Biochemist: The target is a low-complexity protein from Cyanophyceae: MDAKEFLQIYRTGRKVFSNAALVGVDLQAIDLHKVDFSHALMSKANLANAKLCRANLTGADLSYANLNSADLHRANLRHANLKGADLRKADLRGADLRGANLSWANLQEALFDGAQMTNANLYNAKT

The starting antibody Fv, numbered sequentially along each chain (H: heavy, L: light; target residues unprefixed), is: VH: EVQLVESGGGLVKPGGSLRLSCAASGYIISKHSMHWVRQAPGKGLEWIGYIFALKDTIHYNEKFKTRFTISVDKAKNSAYLQMNSLRAEDTAVYYCTRANDKNDGFDYWGQGTLVTVSS VL: DIQMTQSPSSLSASVGDRVTITCRASEDIYNYLAWYQQKPGKVPKLLIYDASNLQTGVPSRFSGTGSGTDYTLTISSLQPEDVATYFCQQDYDYTRTFGQGTKLEIK

The predicted pose of the binder on its target:
């Protein structure tokens, strides 16, 4: 599913995209708040400045995704794969990152107040 | 100790303008979402909007979007509600309140300031 | 906007009674729901966040349950100091909305 196809469906009001194939999709600056991307394949997606607050990203593959300045406030990222993701300046306040893989992620200037980090993998993450 | 103090309420004629202030102490106002909520006499709570100044995020209840403006002055550690084109139905106690970063619950409230819109 | 409908509008109960107040959202809000208490002449006070989590300093007789569109605030044993108006509020959407309130009185 490419970005055009996704946006066409999303703008009809559909919010559930569990297990969707969205590798490398460009959704920068899109308002995706409350979307369900659980277990979605979003490796290398461009989500810079996207509004993902309260989104369900449980178990999603976001490896090497661009999440620079994304709004992830209170998002569910349990067991998400964020390996090598660019999370610079992301808003992760109150996000649930329990069991998430953040290895090699760039977290410089990210906001973490209230984030749940139990069992998150931070190996070589940049903070 | 976290405190919020509203000021600037009073009597105003229909069509008038008023600027409410919310002075914060005990924390940095721009690092938390700051909300305005009002309550007409004997009525329920009505959400107006919020600002998260650290990320330049502002959102309004559509009902107020054209007449009300929310802002923050970081140097004064204060938030403001600019109200224009006031109507009798805008008569209410106006609260500023802080949303908790973890859960968005409104965990600290000011005492409220009364705005009365009457001829 | 997500509409929040509380029931009942008012109720009277005796000290020691179990009291329930319900809140219905116009769409699924995935437990992004708070309950507030407003005692006469006072400002609102947060009781419950995320549908079921008790705010620090709130007595354990208060509890929240529910999911989807239907949520309930329970007071297990009503006390005289619980005379108040109770509001539910969703924060699932950017536009927050409150229920109309439920006035609770002691018989």
């Amino acid at each position: 599913m490419d970005a055009k196809e996704f946006l066409q469906i999303y703008r009809t009001g559909r919010k559930v995209f569990s297990n969707a194939a969205l590798v490398g999709v460009d959704l920068q600056a899109i308002d995706l708040h409350k979307v369900d991307f659980s277990h979605a394949l979003m490796s290398k997606a461009n989500l810079a400045n996207a509004k993902l607050c309260r989104a369900n990203l449980t178990g999603a593959d976001l490896s090497y995704a661009n999440l620079n300045s994304a709004d992830l406030h209170r998002a569910n990222l349990r067991h998400a794969n964020l390996k090598g993701a660019d999370l610079r300046k992301a808003d992760l306040r109150g996000a649930d990152l329990r069991g998430a893989n953040l290895s090699w992620a760039n977290l410089q200037e990210a906001l973490f107040d209230g984030a749940q980090m139990t069992n998150a993998n931070l190996y070589n993450a940049k903070t | 100790e976290v405190q919020l103090v509203e000021s600037g309420g009073g009597l105003v004629k229909p069509g008038g303008s008023l600027r409410l202030s919310c002075a914060a102490s005990g924390y940095i106002i721009s690092k938390h979402s700051m909300h305005w909520v009002r309550q007409a006499p004997g009525k329920g709570l009505e959400w107006i909007g919020y600002i998260f100044a650290l990320k330049d995020t502002i959102h309004y209840n559509e009902k107020f979007k054209t007449r009300f403006t929310i802002s923050v002055d970081k140097a004064k550690n204060s938030a403001y509600l600019q109200m224009n084109s006031l109507r009798a139905e805008d008569t209410a106690v106006y609260y500023c309140t802080r949303a908790n970063d973890k859960n968005d619950g409104f965990d600290y409230w000011g005492q409220g300031t009364l705005v009365t819109v009457s001829s | 906007d997500i509409q929040m409908t509380q029931s009942p509008s008012s109720l009277s109960a005796s000290v020691g009674d179990r009291v329930t107040i319900t809140c219905r959202a116009s769409e699924d809000i995935y437990n992004y729901l708070a309950w507030y208490q407003q005692k006469p002449g006072k400002v609102p006070k947060l009781l419950i966040y995320d549908a079921s989590n008790l705010q620090t300093g709130v007595p354990s007789r208060f509890s929240g349950t529910g999911s989807g569109t239907d949520y309930t605030l329970t007071i297990s044993s009503l006390q005289p100091e619980d005379v108040a108006t109770y509001f539910c509020q969703q924060d699932y959407d950017y536009t927050r909305t409150f229920g109309q309130g439920t006035k609770l009185e002691i018989k």

Structural biologist: All structures and binding effects here are computed, and would need testing at the bench.

Biochemist: The first design has H:K102D and L:Y94E. The lysine rests against G114, the tyrosine against H33, K51 and C53. True or false: these replacements cost binding.

Structural biologist: True, predicted binding falls sharply, and no reliable complex emerges. Short acids may be poor substitutes for the packing of a long chain and a ring.

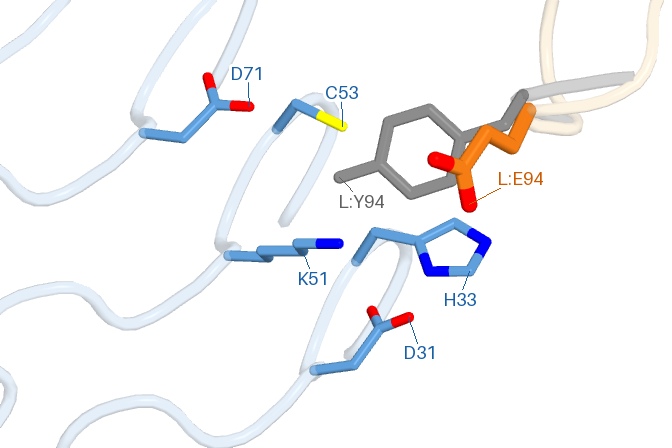
L:Y94E overlaid on the earlier pose near H33, K51 and C53, with the old side chain gray, the new orange and target residues blue. The close-ups each come from a single predicted structure, whose polar contacts are dashed; the text counts only contacts that most of the models share.

Biochemist: Take H:S33Y, H:D104R, L:E27W and L:D50M. H:D104 forms salt bridges with R54 and R74 and hydrogen-bonds to H73, while L:D50 pairs with R74. H:S33 grazes R93, and L:E27 grazes K15 and K34. Does the binder become less sticky?

Structural biologist: Yes, much less in the prediction, with no dependable pose. Removing acids and adding an arginine beside the target's arginines probably contributes.

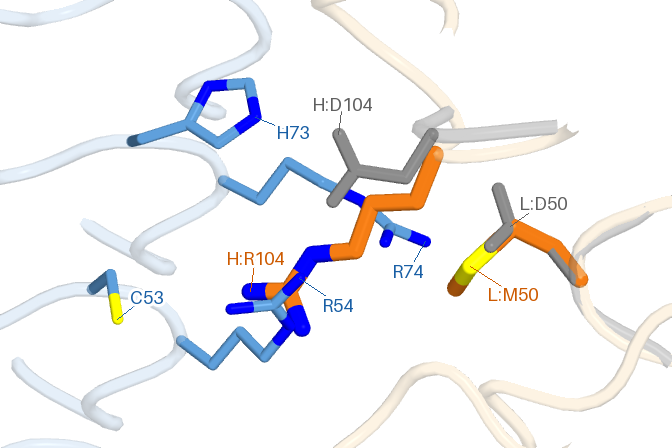
H:D104R and L:D50M overlaid on the earlier pose near R54, H73 and R74.

Biochemist: H:D101 pairs with R93 but sits near the acidic D113, and L:R96 lies near the like-charged R54. How would you characterise H:D101E with L:R96V?

Structural biologist: Strongly unfavourable, as modelled, and the binder's placement is uncertain. Glutamate keeps the charge near D113, but the contacts don't really explain the loss.

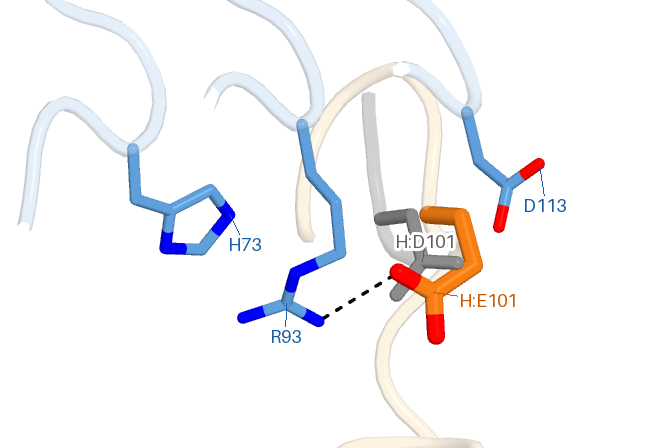
H:D101E with H73, R93 and D113.

Biochemist: Does H:S33D with L:Y92R outperform the best design so far? The serine only brushes R93, and the tyrosine lies against K34.

Structural biologist: No, it is predicted to underperform badly, without a convincing pose. An arginine beside K34 could be repelled, though neither replacement is tried alone.

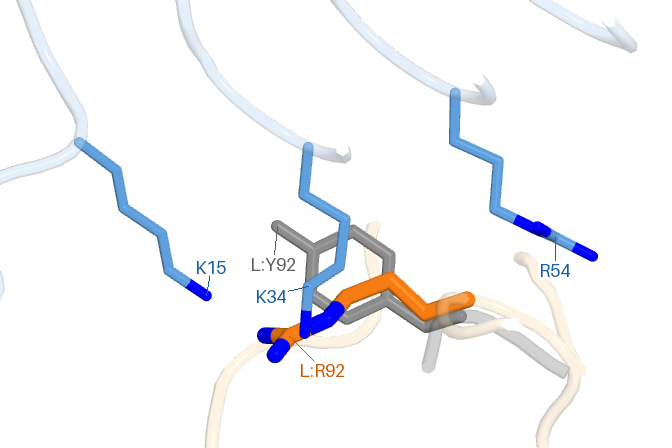
L:Y92R overlaid on the earlier pose near K15, K34 and R54.

Biochemist: L:D91 pairs with R74, and its backbone hydrogen-bonds to R54, which L:R96 also approaches. Would I regret ordering L:D91Y with L:R96Y?

Structural biologist: Probably; computed binding is far worse, with no settled complex. The new rings may crowd the site, and R74 would lose an acidic partner.

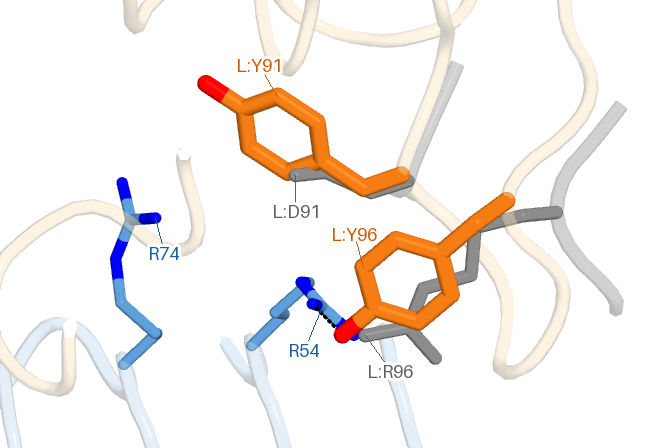
L:D91Y and L:R96Y with R54 and R74.

Biochemist: Do H:D104N and L:D91N cost us anything? Both aspartates pair with R74, and H:D104 also with R54.

Structural biologist: Yes, a great deal of predicted binding, and the pose becomes unreliable. Asparagine keeps roughly the same shape, which suggests that charge matters at one or both positions.

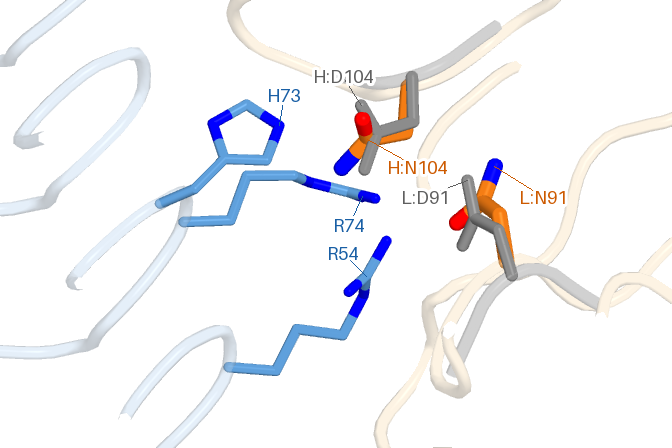
H:D104N and L:D91N overlaid on the earlier pose near R54, H73 and R74.

Biochemist: Next come L:E27D, L:Y32F, L:D91T and L:D93A. L:E27 is peripheral, while L:Y32 lies against R54 and R74 and hydrogen-bonds to the R74 backbone. L:D91 pairs with R74, and L:D93 pairs with K34 and hydrogen-bonds to H33. True or false: binding suffers.

Structural biologist: True, severely in the model, which finds no trustworthy pose. Losing the acids facing R74 and K34 is a plausible cause.

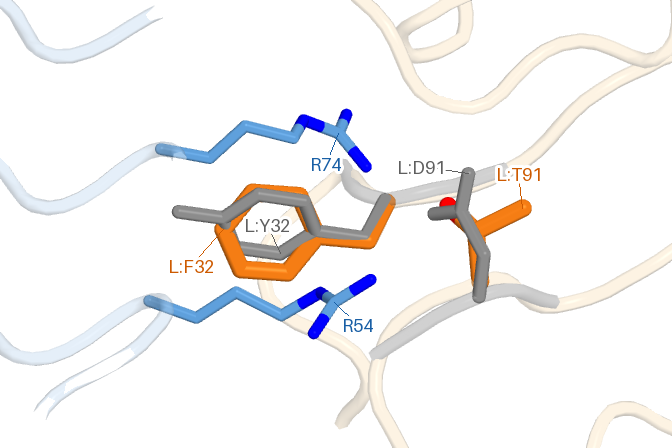
L:Y32F and L:D91T overlaid on the earlier pose near R54 and R74.

Biochemist: Is the binder less sticky with H:K102R, L:Y32G, L:Y92E and L:R96Y? In order, the old residues touch G114, cover R54 and R74, touch K34, and sit near R54.

Structural biologist: Yes, it is expected to be far less sticky, with no clear docking. Stripping the rings from L:32 and L:92 may remove important packing, but the blame can't be assigned.

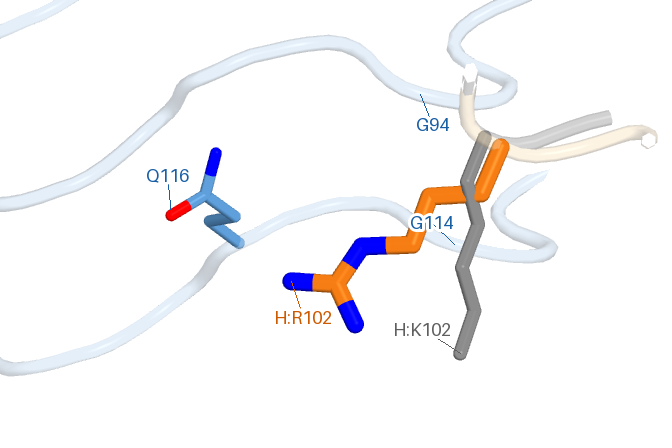
H:K102R overlaid on the earlier pose near G94, G114 and Q116.

Biochemist: Characterise H:D101N with H:K102R. The aspartate in this third heavy-chain loop sits by R93 and D113, and the lysine touches G114.

Structural biologist: Very favourable: predicted binding improves greatly, making this the best design so far. H:N101 hydrogen-bonds to both R93 and D113. H:R102 keeps the G114 contact and hydrogen-bonds to Q116, while L:Y94 gains a hydrogen bond to D31. A neutral amide probably suits a spot flanked by opposite charges, although the replacements share the credit.

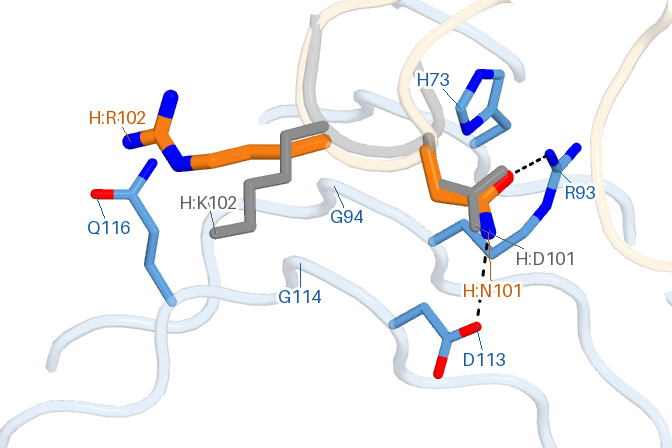
H:D101N and H:K102R with R93, D113, G114 and Q116.

Biochemist: On that background, add H:S33D, H:T57R, L:Y32F and L:Y92W. The serine skims R93 and the threonine has no steady contact. L:Y32 covers R54 and R74, bonding to the latter's backbone, and L:Y92 touches K34. Does this outperform the best design so far?

Structural biologist: Yes, it is predicted to bind better, and we carry it forward. H:D33 forms a salt bridge with R93, and H:R57 pairs with the target's D71 and D91 despite lying near R93. L:F32 keeps its packing without the hydrogen bond, L:W92 spans K34 and R54, and H:R102 now bonds to the G114 backbone. New charge pairs and a broader ring likely help. H:S33D and L:Y32F also appear in earlier losing designs, so a combination's result need not condemn each member.

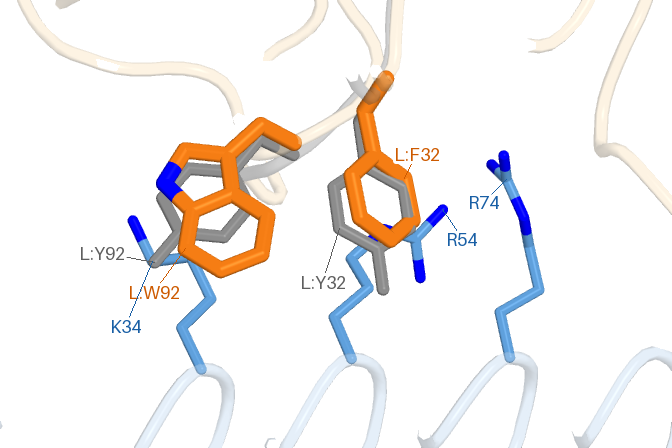
L:Y32F and L:Y92W with K34, R54 and R74.

Biochemist: Would I regret H:R57K, H:N101D, L:F32Y and L:W92Y? H:R57 engages the target's D71 and D91, and H:N101 links R93 and D113. L:F32 covers R54 and R74, and L:W92 covers K34 and R54.

Structural biologist: Probably; modelled binding is worse. H:K57 keeps the salt bridges but loses the packing, and H:D101 regains its salt bridge to R93 but again puts negative charge near D113. L:Y32 recovers its hydrogen bond, L:Y92 no longer reaches R54, and H:R102 loses its bond to G114. Thinner packing and renewed repulsion may outweigh the restored bonds.

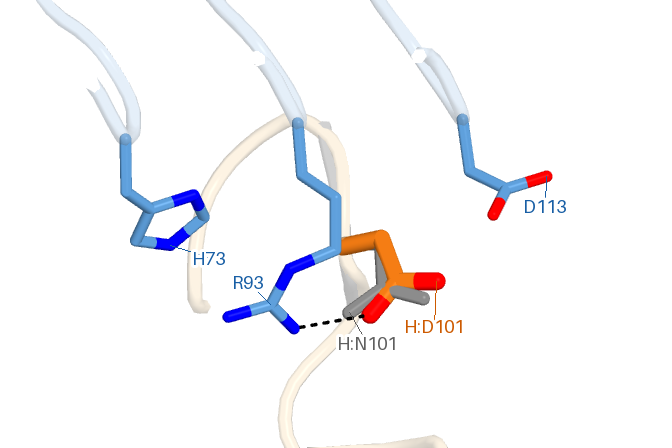
H:N101D with H73, R93 and D113.

Biochemist: Back on the best design so far, L:D50 pairs with R74, while L:Y94 bonds to D31 and rests on H33 and C53. Do L:D50S and L:Y94N cost anything?

Structural biologist: Yes, predicted binding drops. L:S50 hardly reaches R74, and L:N94 trades the tyrosine's contacts for a hydrogen bond to R54. The L:W92 backbone also bonds to R54, but these gains apparently don't repay the lost salt bridge and ring.

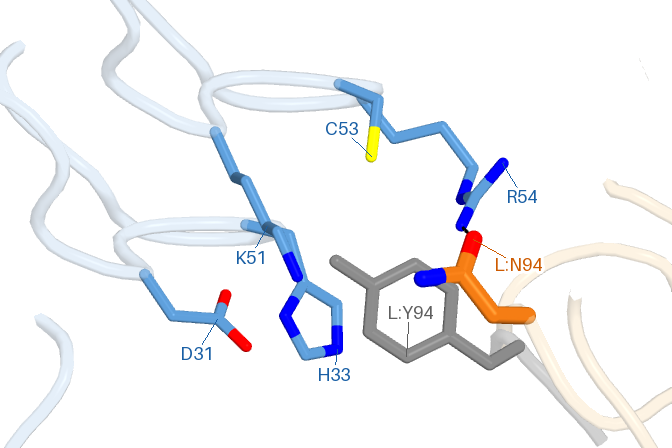
L:Y94N with D31, H33, C53 and R54.

Biochemist: H:D33 pairs with R93, and H:R102 lies against G114 and bonds to its backbone. True or false: H:D33Y with H:R102Y weakens binding.

Structural biologist: True, and the computed loss is large. H:Y33 only skims D71, H73, D91 and R93, and H:Y102 touches G114 without the hydrogen bond. L:Y94 gains packing against D31, but H:N101 loses its contact with D113 and a backbone hydrogen bond to G94. The rings seem to disturb this polar network.

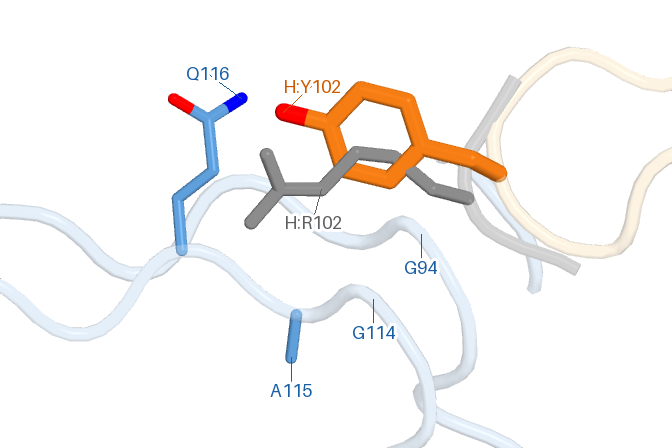
H:R102Y with G94, G114 and Q116.

Biochemist: Is the binder less sticky with H:F52I, H:R57L, H:N103A and H:D104N? H:F52 rests on R93 and L111, and H:R57 pairs with the target's D71 and D91. The H:N103 backbone bonds to R74, and H:D104 engages R54, H73 and R74.

Structural biologist: Yes, far less by prediction, and no credible pose remains. Losing salt bridges on both the acidic and basic patches probably contributes, as may the missing ring.

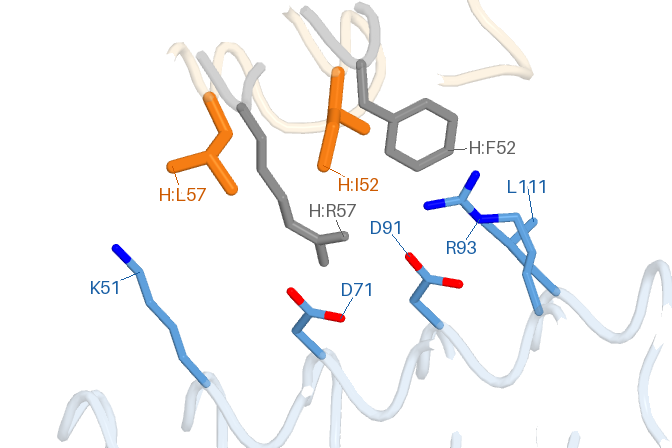
H:R57L and H:F52I overlaid on the earlier pose near D71, D91, R93 and L111.

Biochemist: Which design is best overall?

Structural biologist: The one with H:S33D, H:T57R, H:D101N, H:K102R, L:Y32F and L:Y92W, predicted to bind far better than the start, with a confidently modelled interface: VH: EVQLVESGGGLVKPGGSLRLSCAASGYIISKHDMHWVRQAPGKGLEWIGYIFALKDRIHYNEKFKTRFTISVDKAKNSAYLQMNSLRAEDTAVYYCTRANNRNDGFDYWGQGTLVTVSS VL: DIQMTQSPSSLSASVGDRVTITCRASEDIYNFLAWYQQKPGKVPKLLIYDASNLQTGVPSRFSGTGSGTDYTLTISSLQPEDVATYFCQQDWDYTRTFGQGTKLEIK

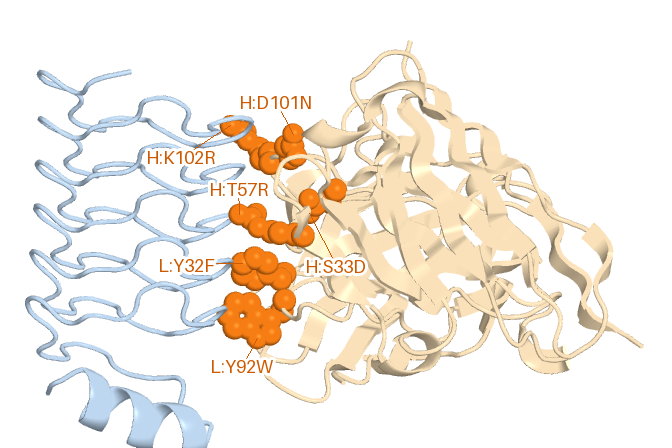
The final complex, with the target pale blue, the binder pale orange and side chains that differ from the start as orange spheres.

Biochemist: What does this target want from a binder?

Structural biologist: The predictions favour matching charge patch by patch, though every replacement is judged in combination. Keep aspartates at H:104, L:50 and L:91 around R74 and R54, at L:93 for K34, and at H:33 for R93. Arginine suits H:57, facing the target's D71 and D91, and H:102, beside G114. Between R93 and D113, neutral asparagine is preferred at H:101.

Aromatic rings supply the packing: H:F52 on R93 and L111, L:F32 on R54 and R74, L:W92 on K34 and R54, and L:Y94 on H33 and C53. Avoid neutralising the acids around R74, swapping those rings for small or charged residues, or placing tyrosine at H:33. Be wary of changing L:R96 too: despite its like charge near R54, every design that replaces it is predicted to bind far worse.